Mutating a nanobody against ribosomal protein bL21

The target is bL21, a protein of the large ribosomal subunit, here from the Microgenomates group of bacteria. The site consists mostly of beta strands, where hydrophobic side chains lie among polar and charged ones, together with a short polar loop.

Target sequence: MKYAVMAISGSQYLVEESKQYTVDRLKAKEGDKLNSNQVLLIVDDKSVKIGQPLVKDAKIEYKVIKHYKGKKLRVFTYKAKSRYRRRIGFRPYLTDIQILKISTATKAKK

Starting nanobody: QVQLVESGGGLVQPGGSLRLSCAASGSNVITLNMGWYRQAPGKQRELVAHINIFGSINYADSVKGRFTISRDNAKNTVYLQMNSLKPEDTAVYYCNELYVYLSGEPGKVSGIGESWGQGTQVTVSS

A model of the two together, with the target as the first chain:
């Protein structure tokens, strides 16, 4: 059983192998399989590897499942000097991904 | 930030037993891993035992069958029961917790934290 903290789409996420997650919109196309080395932490049954800032030779393979607009959110804006308050409707652009594999490669030293 | 307080160390004869406790305090975190490390004089700190968020436990080979890690979630406390102690178990024992800070948005975390206790001395000597 492995889990990791990865940086993707400008945020950090706690992820497990074989699970799906919703992240801020990615540019990749639906169905793409991608690898990321933006791995800040890996934990498995035998070890803990903490990045400094990234875990050396780590990668996370994931699949882009779909892109969509999320549920409408209300954003309230208030300015101390303003004569008005506004409600602003906003729907975030999102991407669902599935984590396929979390791994580290061991390289032989010279 | 999580604070860890250890207790239960001391002096014991070979073959004896000790139970270490580590109480954790903190808010707005998810605990990923808790465990015990030890460091003898002049040596590197080494893993003794840990338990992860899934309940999986790992022991160093040198302590398997003699040491038992357990967790009381109601008290946010992890224990290390040390039986059949040997002189080579003499070290300062440190509690460690690895955690993430909650961001308030689903699935997102705002950072990784790691905390260590102050250490408790265990001395096994005849």
């Amino acid at each position: 059983m492995k889990y990791a903290v990865m940086a993707i789409s400008g945020s950090q996420y706690l992820v497990e192998e074989s699970k799906q997650y919703t992240v801020d919109r990615l540019k990749a196309k639906e169905g793409d399989k991608l690898n990321s080395n933006q791995v800040l932490l890996i934990v498995d049954d035998k070890s803990v590897k903490i990045g400094q800032p990234l875990v050396k030779d780590a990668k996370i393979e994931y699949k882009v499942i779909k892109h969509y607009k999320g549920k409408k959110l209300r954003v309230f804006t208030y300015k101390a000097k303003s004569r008005y308050r506004r409600r602003i409707g906003f729907r975030p652009y999102l991407t669902d991904i599935q984590i396929l594999k979390i791994s580290t490669a061991t390289k032989a030293k010279k | 930030q999580v604070q860890l307080v250890e207790s239960g160390g001391g002096l014991v004869q070979p073959g004896g037993s000790l139970r270490l406790s580590c109480a954790a305090s903190g808010s707005n975190v998810i605990t990923l891993n808790m465990g015990w490390y030890r460091q003898a004089p002049g040596k590197q700190r080494e893993l003794v035992a840990h338990i992860n968020i899934f309940g999986s436990i790992n022991y160093a080979d040198s302590v398997k069958g003699r040491f038992t890690i357990s967790r009381d979630n109601a008290k946010n406390t992890v224990y290390l029961q040390m039986n059949s102690l040997k002189p080579e178990d003499t070290a300062v024992y440190y509690c460690n917790e690895l955690y993430v800070y909650l961001s308030g948005e689903p699935g997102k975390v705002s950072g990784i934290g790691e905390s260590w206790g102050q250490g408790t001395q265990v001395t096994v000597s005849s």

All structures and outcomes here come from computation, not from experiment. Numbering runs sequentially along each chain rather than following an antibody scheme, and residues belong to the nanobody unless marked as the target's.

At the start, L32 in CDR1 and I53 and F54 in CDR2 gather around target Y3, while H50 and S56 hydrogen-bond to target D45. In CDR3, L98 and I112 cover target V5, L40, L41 and I50, and V109 pairs its backbone with that of target Q12. Each variant is made from, and compared with, the best design so far.

The first variant combines V100->T and G111->N in CDR3, and the predicted verdict is a greatly impaired binder. Originally, V100 only grazes target V5 and L14, and G111 grazes target Q12. The variant cannot be placed confidently on the target, and those light contacts do not explain why.

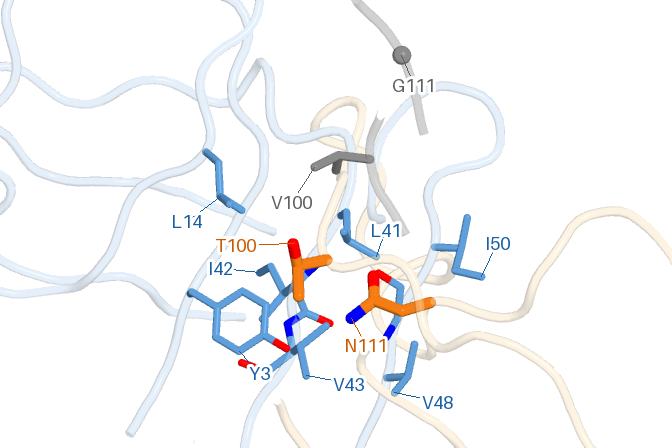
V100->T and G111->N laid onto the earlier pose near target L14, L41 and I50, with old side chains gray, new ones orange and target residues blue. Throughout, dashed lines are the polar contacts of just the one model drawn; the description keeps to bonds found in a majority of the models.

For L32->E in CDR1 with N58->S in CDR2, predicted affinity declines steeply. L32 rests against target Y3 and L14, whereas N58 hardly reaches target D45 and K46. No reliable pose emerges for the pair. A charge in a hydrophobic contact is a plausible cause, though the mutations are not separated.

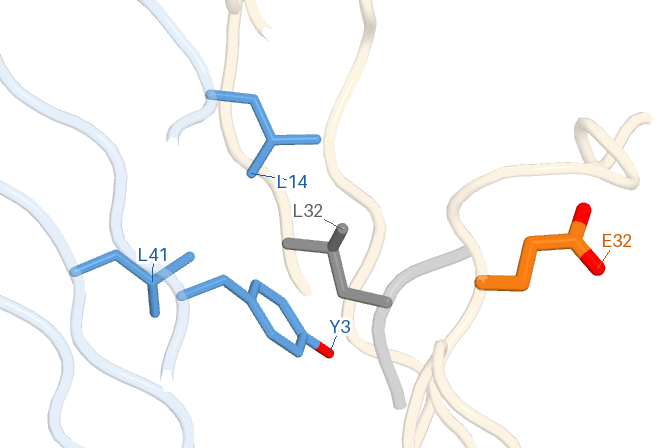
L32->E laid onto the earlier pose beside target Y3, L14 and L41.

Binding after G107->L and K108->Y in CDR3 is predicted to be far worse. Beforehand, G107 skims target Q12, Y13 and L14, while K108 lies against target S11 and Y13 and forms a salt bridge with target D24. The variant's placement is uncertain. Added bulk, lost charge or both could be responsible.

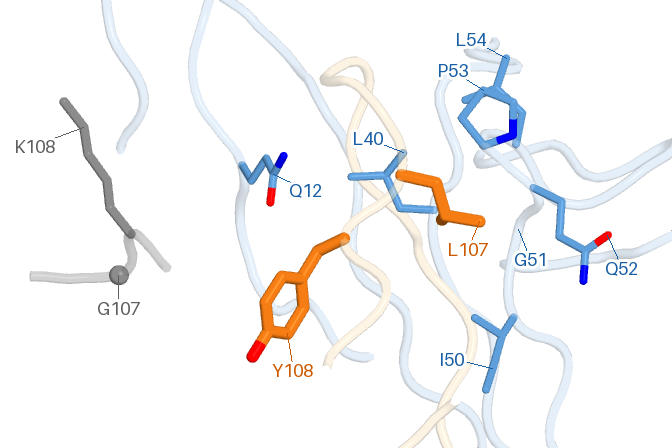
G107->L and K108->Y laid onto the earlier pose, with target Q12, L40 and I50.

The computed summary for N52->L in CDR2 is a large setback. N52 has only glancing contact with target Y3, D44 and D45, and the leucine variant yields no dependable pose, so the contacts leave the loss unexplained.

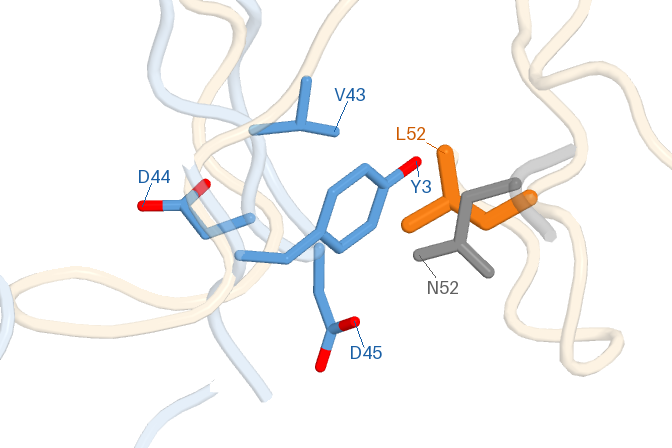
N52->L laid onto the earlier pose near target Y3, D44 and D45.

For S56->I in CDR2, the predicted verdict is a roughly equivalent binder. Serine's hydrogen bond to target D45 gives way to packing against the same residue, apparently an even trade. The starting design stays in place.

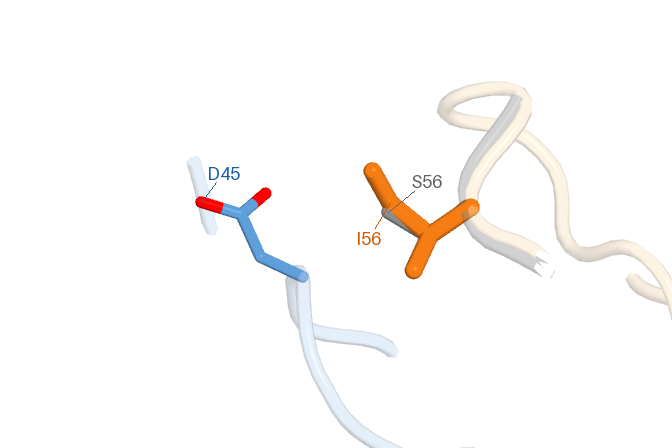
S56->I beside target D45, with the old binder laid onto the new pose.

With N28->G in CDR1 and E105->R in CDR3, predicted affinity improves greatly. Position 28 makes no lasting target contact before or after. E105 has none either, but R105 hydrogen-bonds to target Y13, leans on target T22 and forms a salt bridge with target D24. N58 also gains a hydrogen bond to the backbone of target K46. Offering a positive charge to an aspartate is the likelier explanation, although G28 may contribute. Both mutations carry forward.

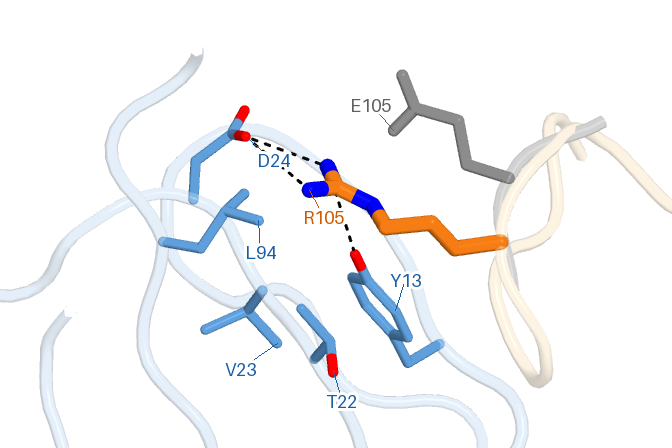
E105->R with target Y13, T22 and D24, the old binder laid onto the new pose.

Binding after N33->R in CDR1 and V109->I in CDR3 is predicted to be better. Position 33 touches target V48 either way. I109 keeps the backbone hydrogen bond and packing with target Q12 and, one carbon larger, also reaches target V5 and Y13. Elsewhere, I30 meets target L14 and F54 meets target V43 and D44, while S56 and N58 lose their earlier hydrogen bonds to target D45 and K46. Both mutations are kept.

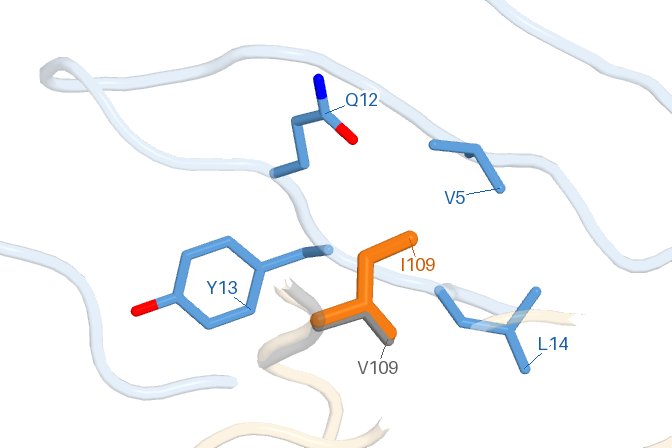
V109->I among target V5, Q12, Y13 and L14.

In summary, I109->L is a predicted setback. Leucine retains isoleucine's target partners, but I30 loses target L14, and I112 loses target V5 and L41. The two side chains are the same size, which suggests that branching at 109 affects how the rest of the interface settles.

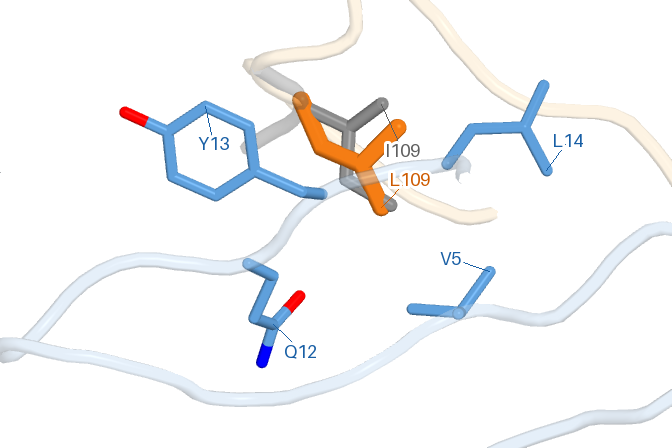
I109->L among target V5, Q12, Y13 and L14.

The computed verdict on F54->G in CDR2 with I109->V is a much weaker binder. F54 spreads across target M1, K2, Y3, V43 and D44, whereas glycine merely brushes Y3. V109 gives up target V5, L98 loses target I50, and S56 loses a hydrogen bond to the backbone of target D45. Removing so much packing probably accounts for the drop.

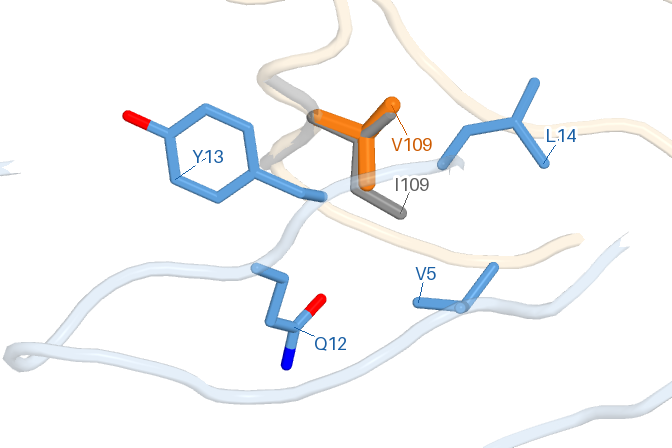
I109->V beside target V5, Q12 and Y13.

For G107->W with I109->N, modelled affinity falls sharply. In the best design so far, G107 pairs backbone to backbone with target L14, as I109 does with target Q12. The variant has no trustworthy pose. A bulky ring might disrupt this pairing, and a polar amide is probably a poor partner for target V5.

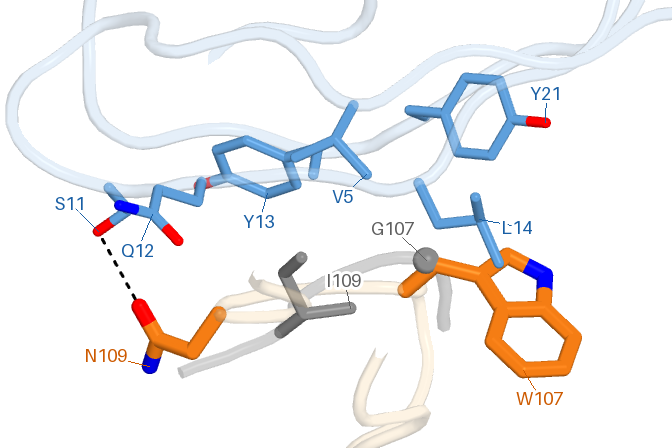
G107->W and I109->N near target V5, Q12, L14 and Y21.

Binding after S56->T and G107->S is expected to be far worse. Both positions keep their hydrogen bonds, to the backbones of target D45 and L14 respectively. S107 adds contact with target Y21, while I109 loses target Y13. These modest shifts do not readily explain so large a loss.

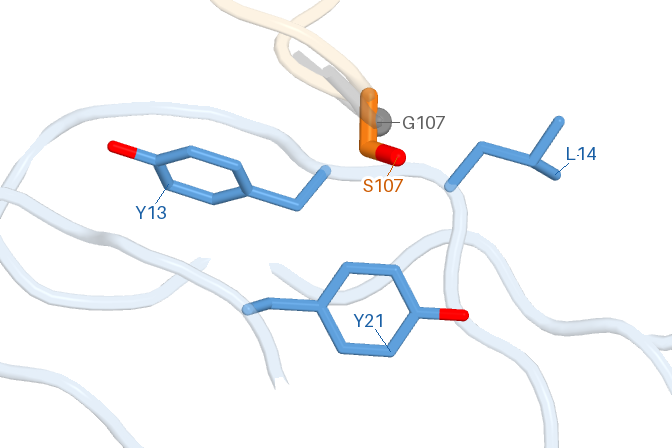
G107->S beside target Y13, L14 and Y21.

F54->M with I109->N amounts to a large predicted setback. The broad aromatic contact around target Y3 and the hydrophobic contact with target V5 are altered together, and no convincing complex results. Either mutation could be to blame.

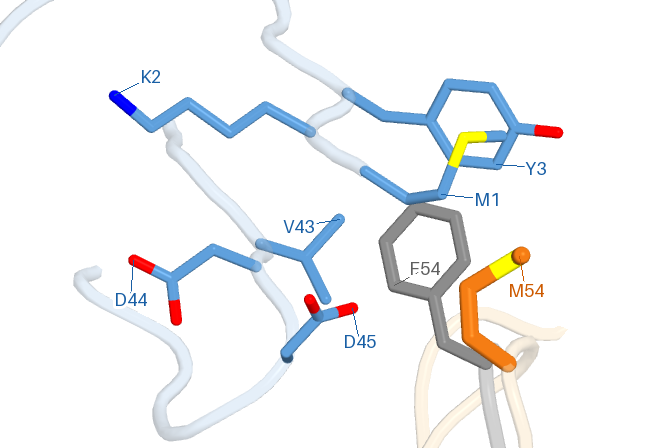
F54->M laid onto the earlier pose near target M1, K2, Y3 and V43.

For G107->Y alone, the predicted verdict is a severely impaired binder. Glycine's backbone hydrogen-bonds to that of target L14, but with tyrosine the nanobody cannot be positioned reliably. Such a close approach may leave little room for a side chain.

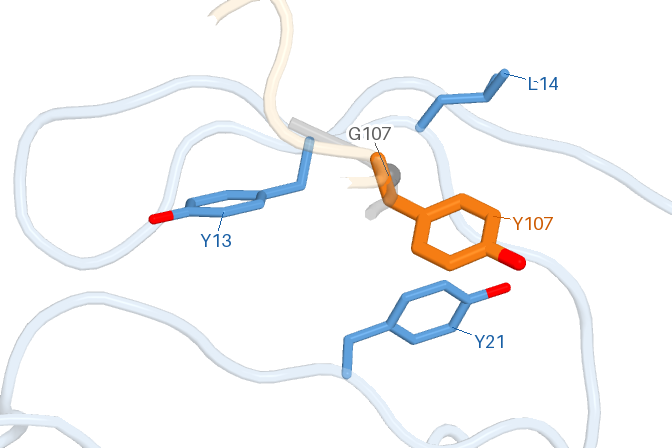
G107->Y beside target Y13, L14 and Y21.

When N52->L is made on the best design so far, predicted affinity improves. Here N52 touches target V43 and hydrogen-bonds to the backbone of target D44, and leucine instead settles against target K46 and S47 in the loop. That seems to outweigh the packing lost between F54 and target V43, S56 and target D45, and L98 and target L41. L52 carries forward. The same mutation fares far worse in the starting design, so its effect depends on the surrounding sequence.

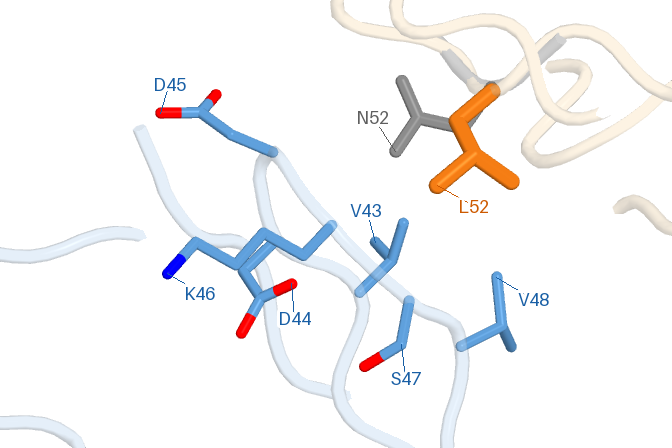
N52->L beside target V43, D44, K46 and S47.

Binding after R33->T and R105->E is predicted to be worse. T33 still touches target V48, and L98 regains target L41, but E105 loses arginine's contacts with target Y13, T22 and D24. This fits a preference for positive charge near target D24, although the mutation at 33 may share the blame.

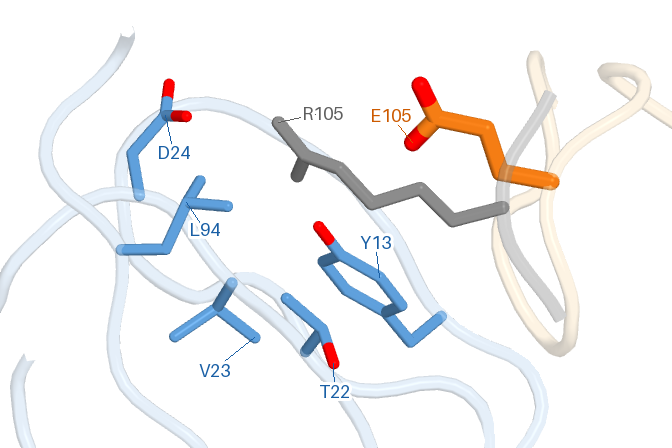
R105->E with target Y13, T22 and D24.

The computed summary for I109->V alone is a setback. Valine keeps the backbone bond to target Q12 and the packing with Q12 and Y13, but touches target L14 in place of V5. This isolates isoleucine's advantage and suggests that reaching target V5 is part of it.

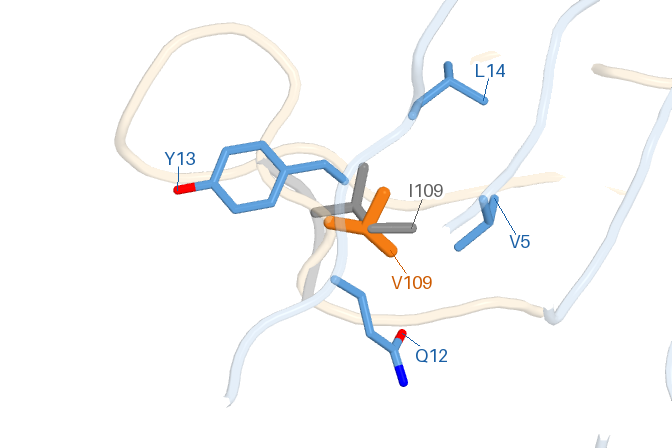
I109->V among target V5, Q12, Y13 and L14.

The predicted verdict on L52->Q is a weaker binder. Glutamine exchanges leucine's packing against target K46 and S47 for hydrogen bonds to the backbones of target D44 and D45, and L98 regains target L41. New hydrogen bonds need not pay off, perhaps because polar groups must shed water to form them.

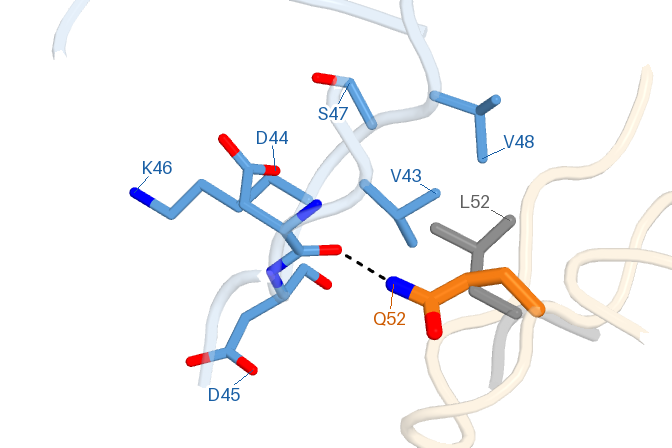
L52->Q beside target D44, D45, K46 and S47.

With G107->N, computed affinity declines steeply. Asparagine preserves the backbone pairing with target L14, hydrogen-bonds further to that backbone and touches target Y21, while L32 replaces I53 against target V43. The contacts alone do not explain the loss. The loop may need a backbone shape that glycine adopts more easily.

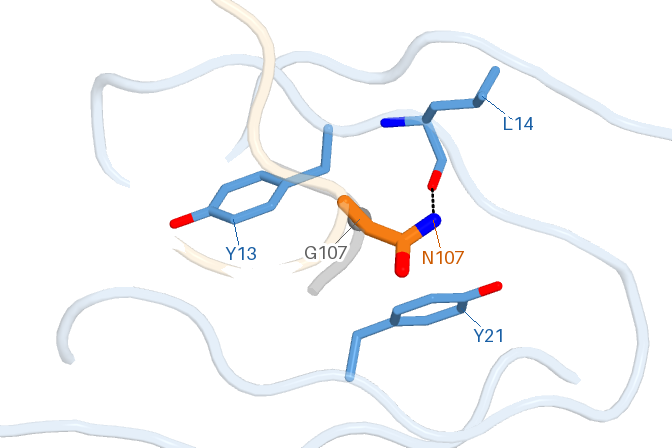
G107->N beside target Y13, L14 and Y21.

R33->D with L52->V comes out as a large predicted setback. D33 still meets target V48, but the shorter valine leaves target K46 and S47 and only skims target V43, D44 and D45. I53 loses target V43, although L32 and S56 gain some packing. Lost loop contact, reversed charge or both may be responsible.

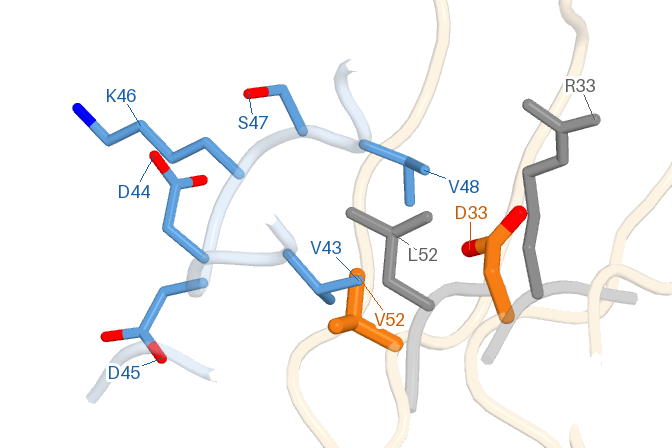
R33->D and L52->V near target V43, K46, S47 and V48.

The best design overall carries N28->G, N33->R, N52->L, E105->R and V109->I. It is predicted to bind far better than the start, with a confidently modelled interface.

Final sequence: QVQLVESGGGLVQPGGSLRLSCAASGSGVITLRMGWYRQAPGKQRELVAHILIFGSINYADSVKGRFTISRDNAKNTVYLQMNSLKPEDTAVYYCNELYVYLSGRPGKISGIGESWGQGTQVTVSS

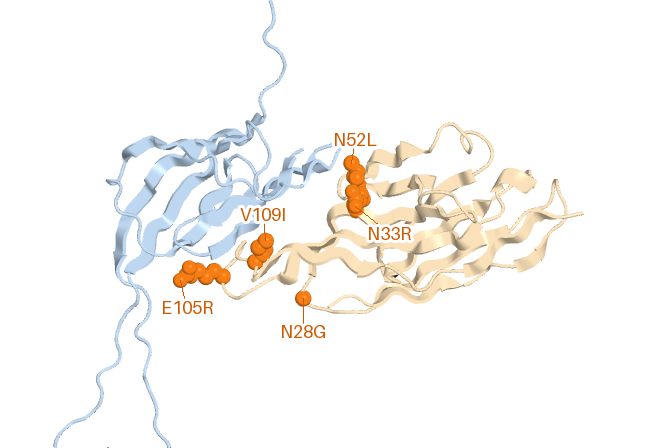
The whole final complex, with the target pale blue, the nanobody pale orange and side chains that differ from the start as orange spheres.

The predictions favor a CDR3 that pairs its backbone with target Q12 and L14. That stretch does best with glycine at 107 and isoleucine at 109, which outperforms both valine and leucine. Arginine at 105 appears to suit target Y13, T22 and D24, though it is only ever changed alongside another position. K108 adds packing against target Y13, and hydrophobic L98 and I112 cover target V5, L40, L41 and I50.

In CDR2, the predictions favor I53 and aromatic F54 around target Y3, and leucine at 52 against target K46 and S47 once the other mutations are present. In CDR1, I30, L32 and R33 lie against target L14, L41 and V48 respectively. The clearest things to avoid are a side chain at 107 and trading the packing at 52 for glutamine's hydrogen bonds. Paired mutations also caution against acidic residues at 32, 33 or 105, a polar residue at 109 and loss of the ring at 54.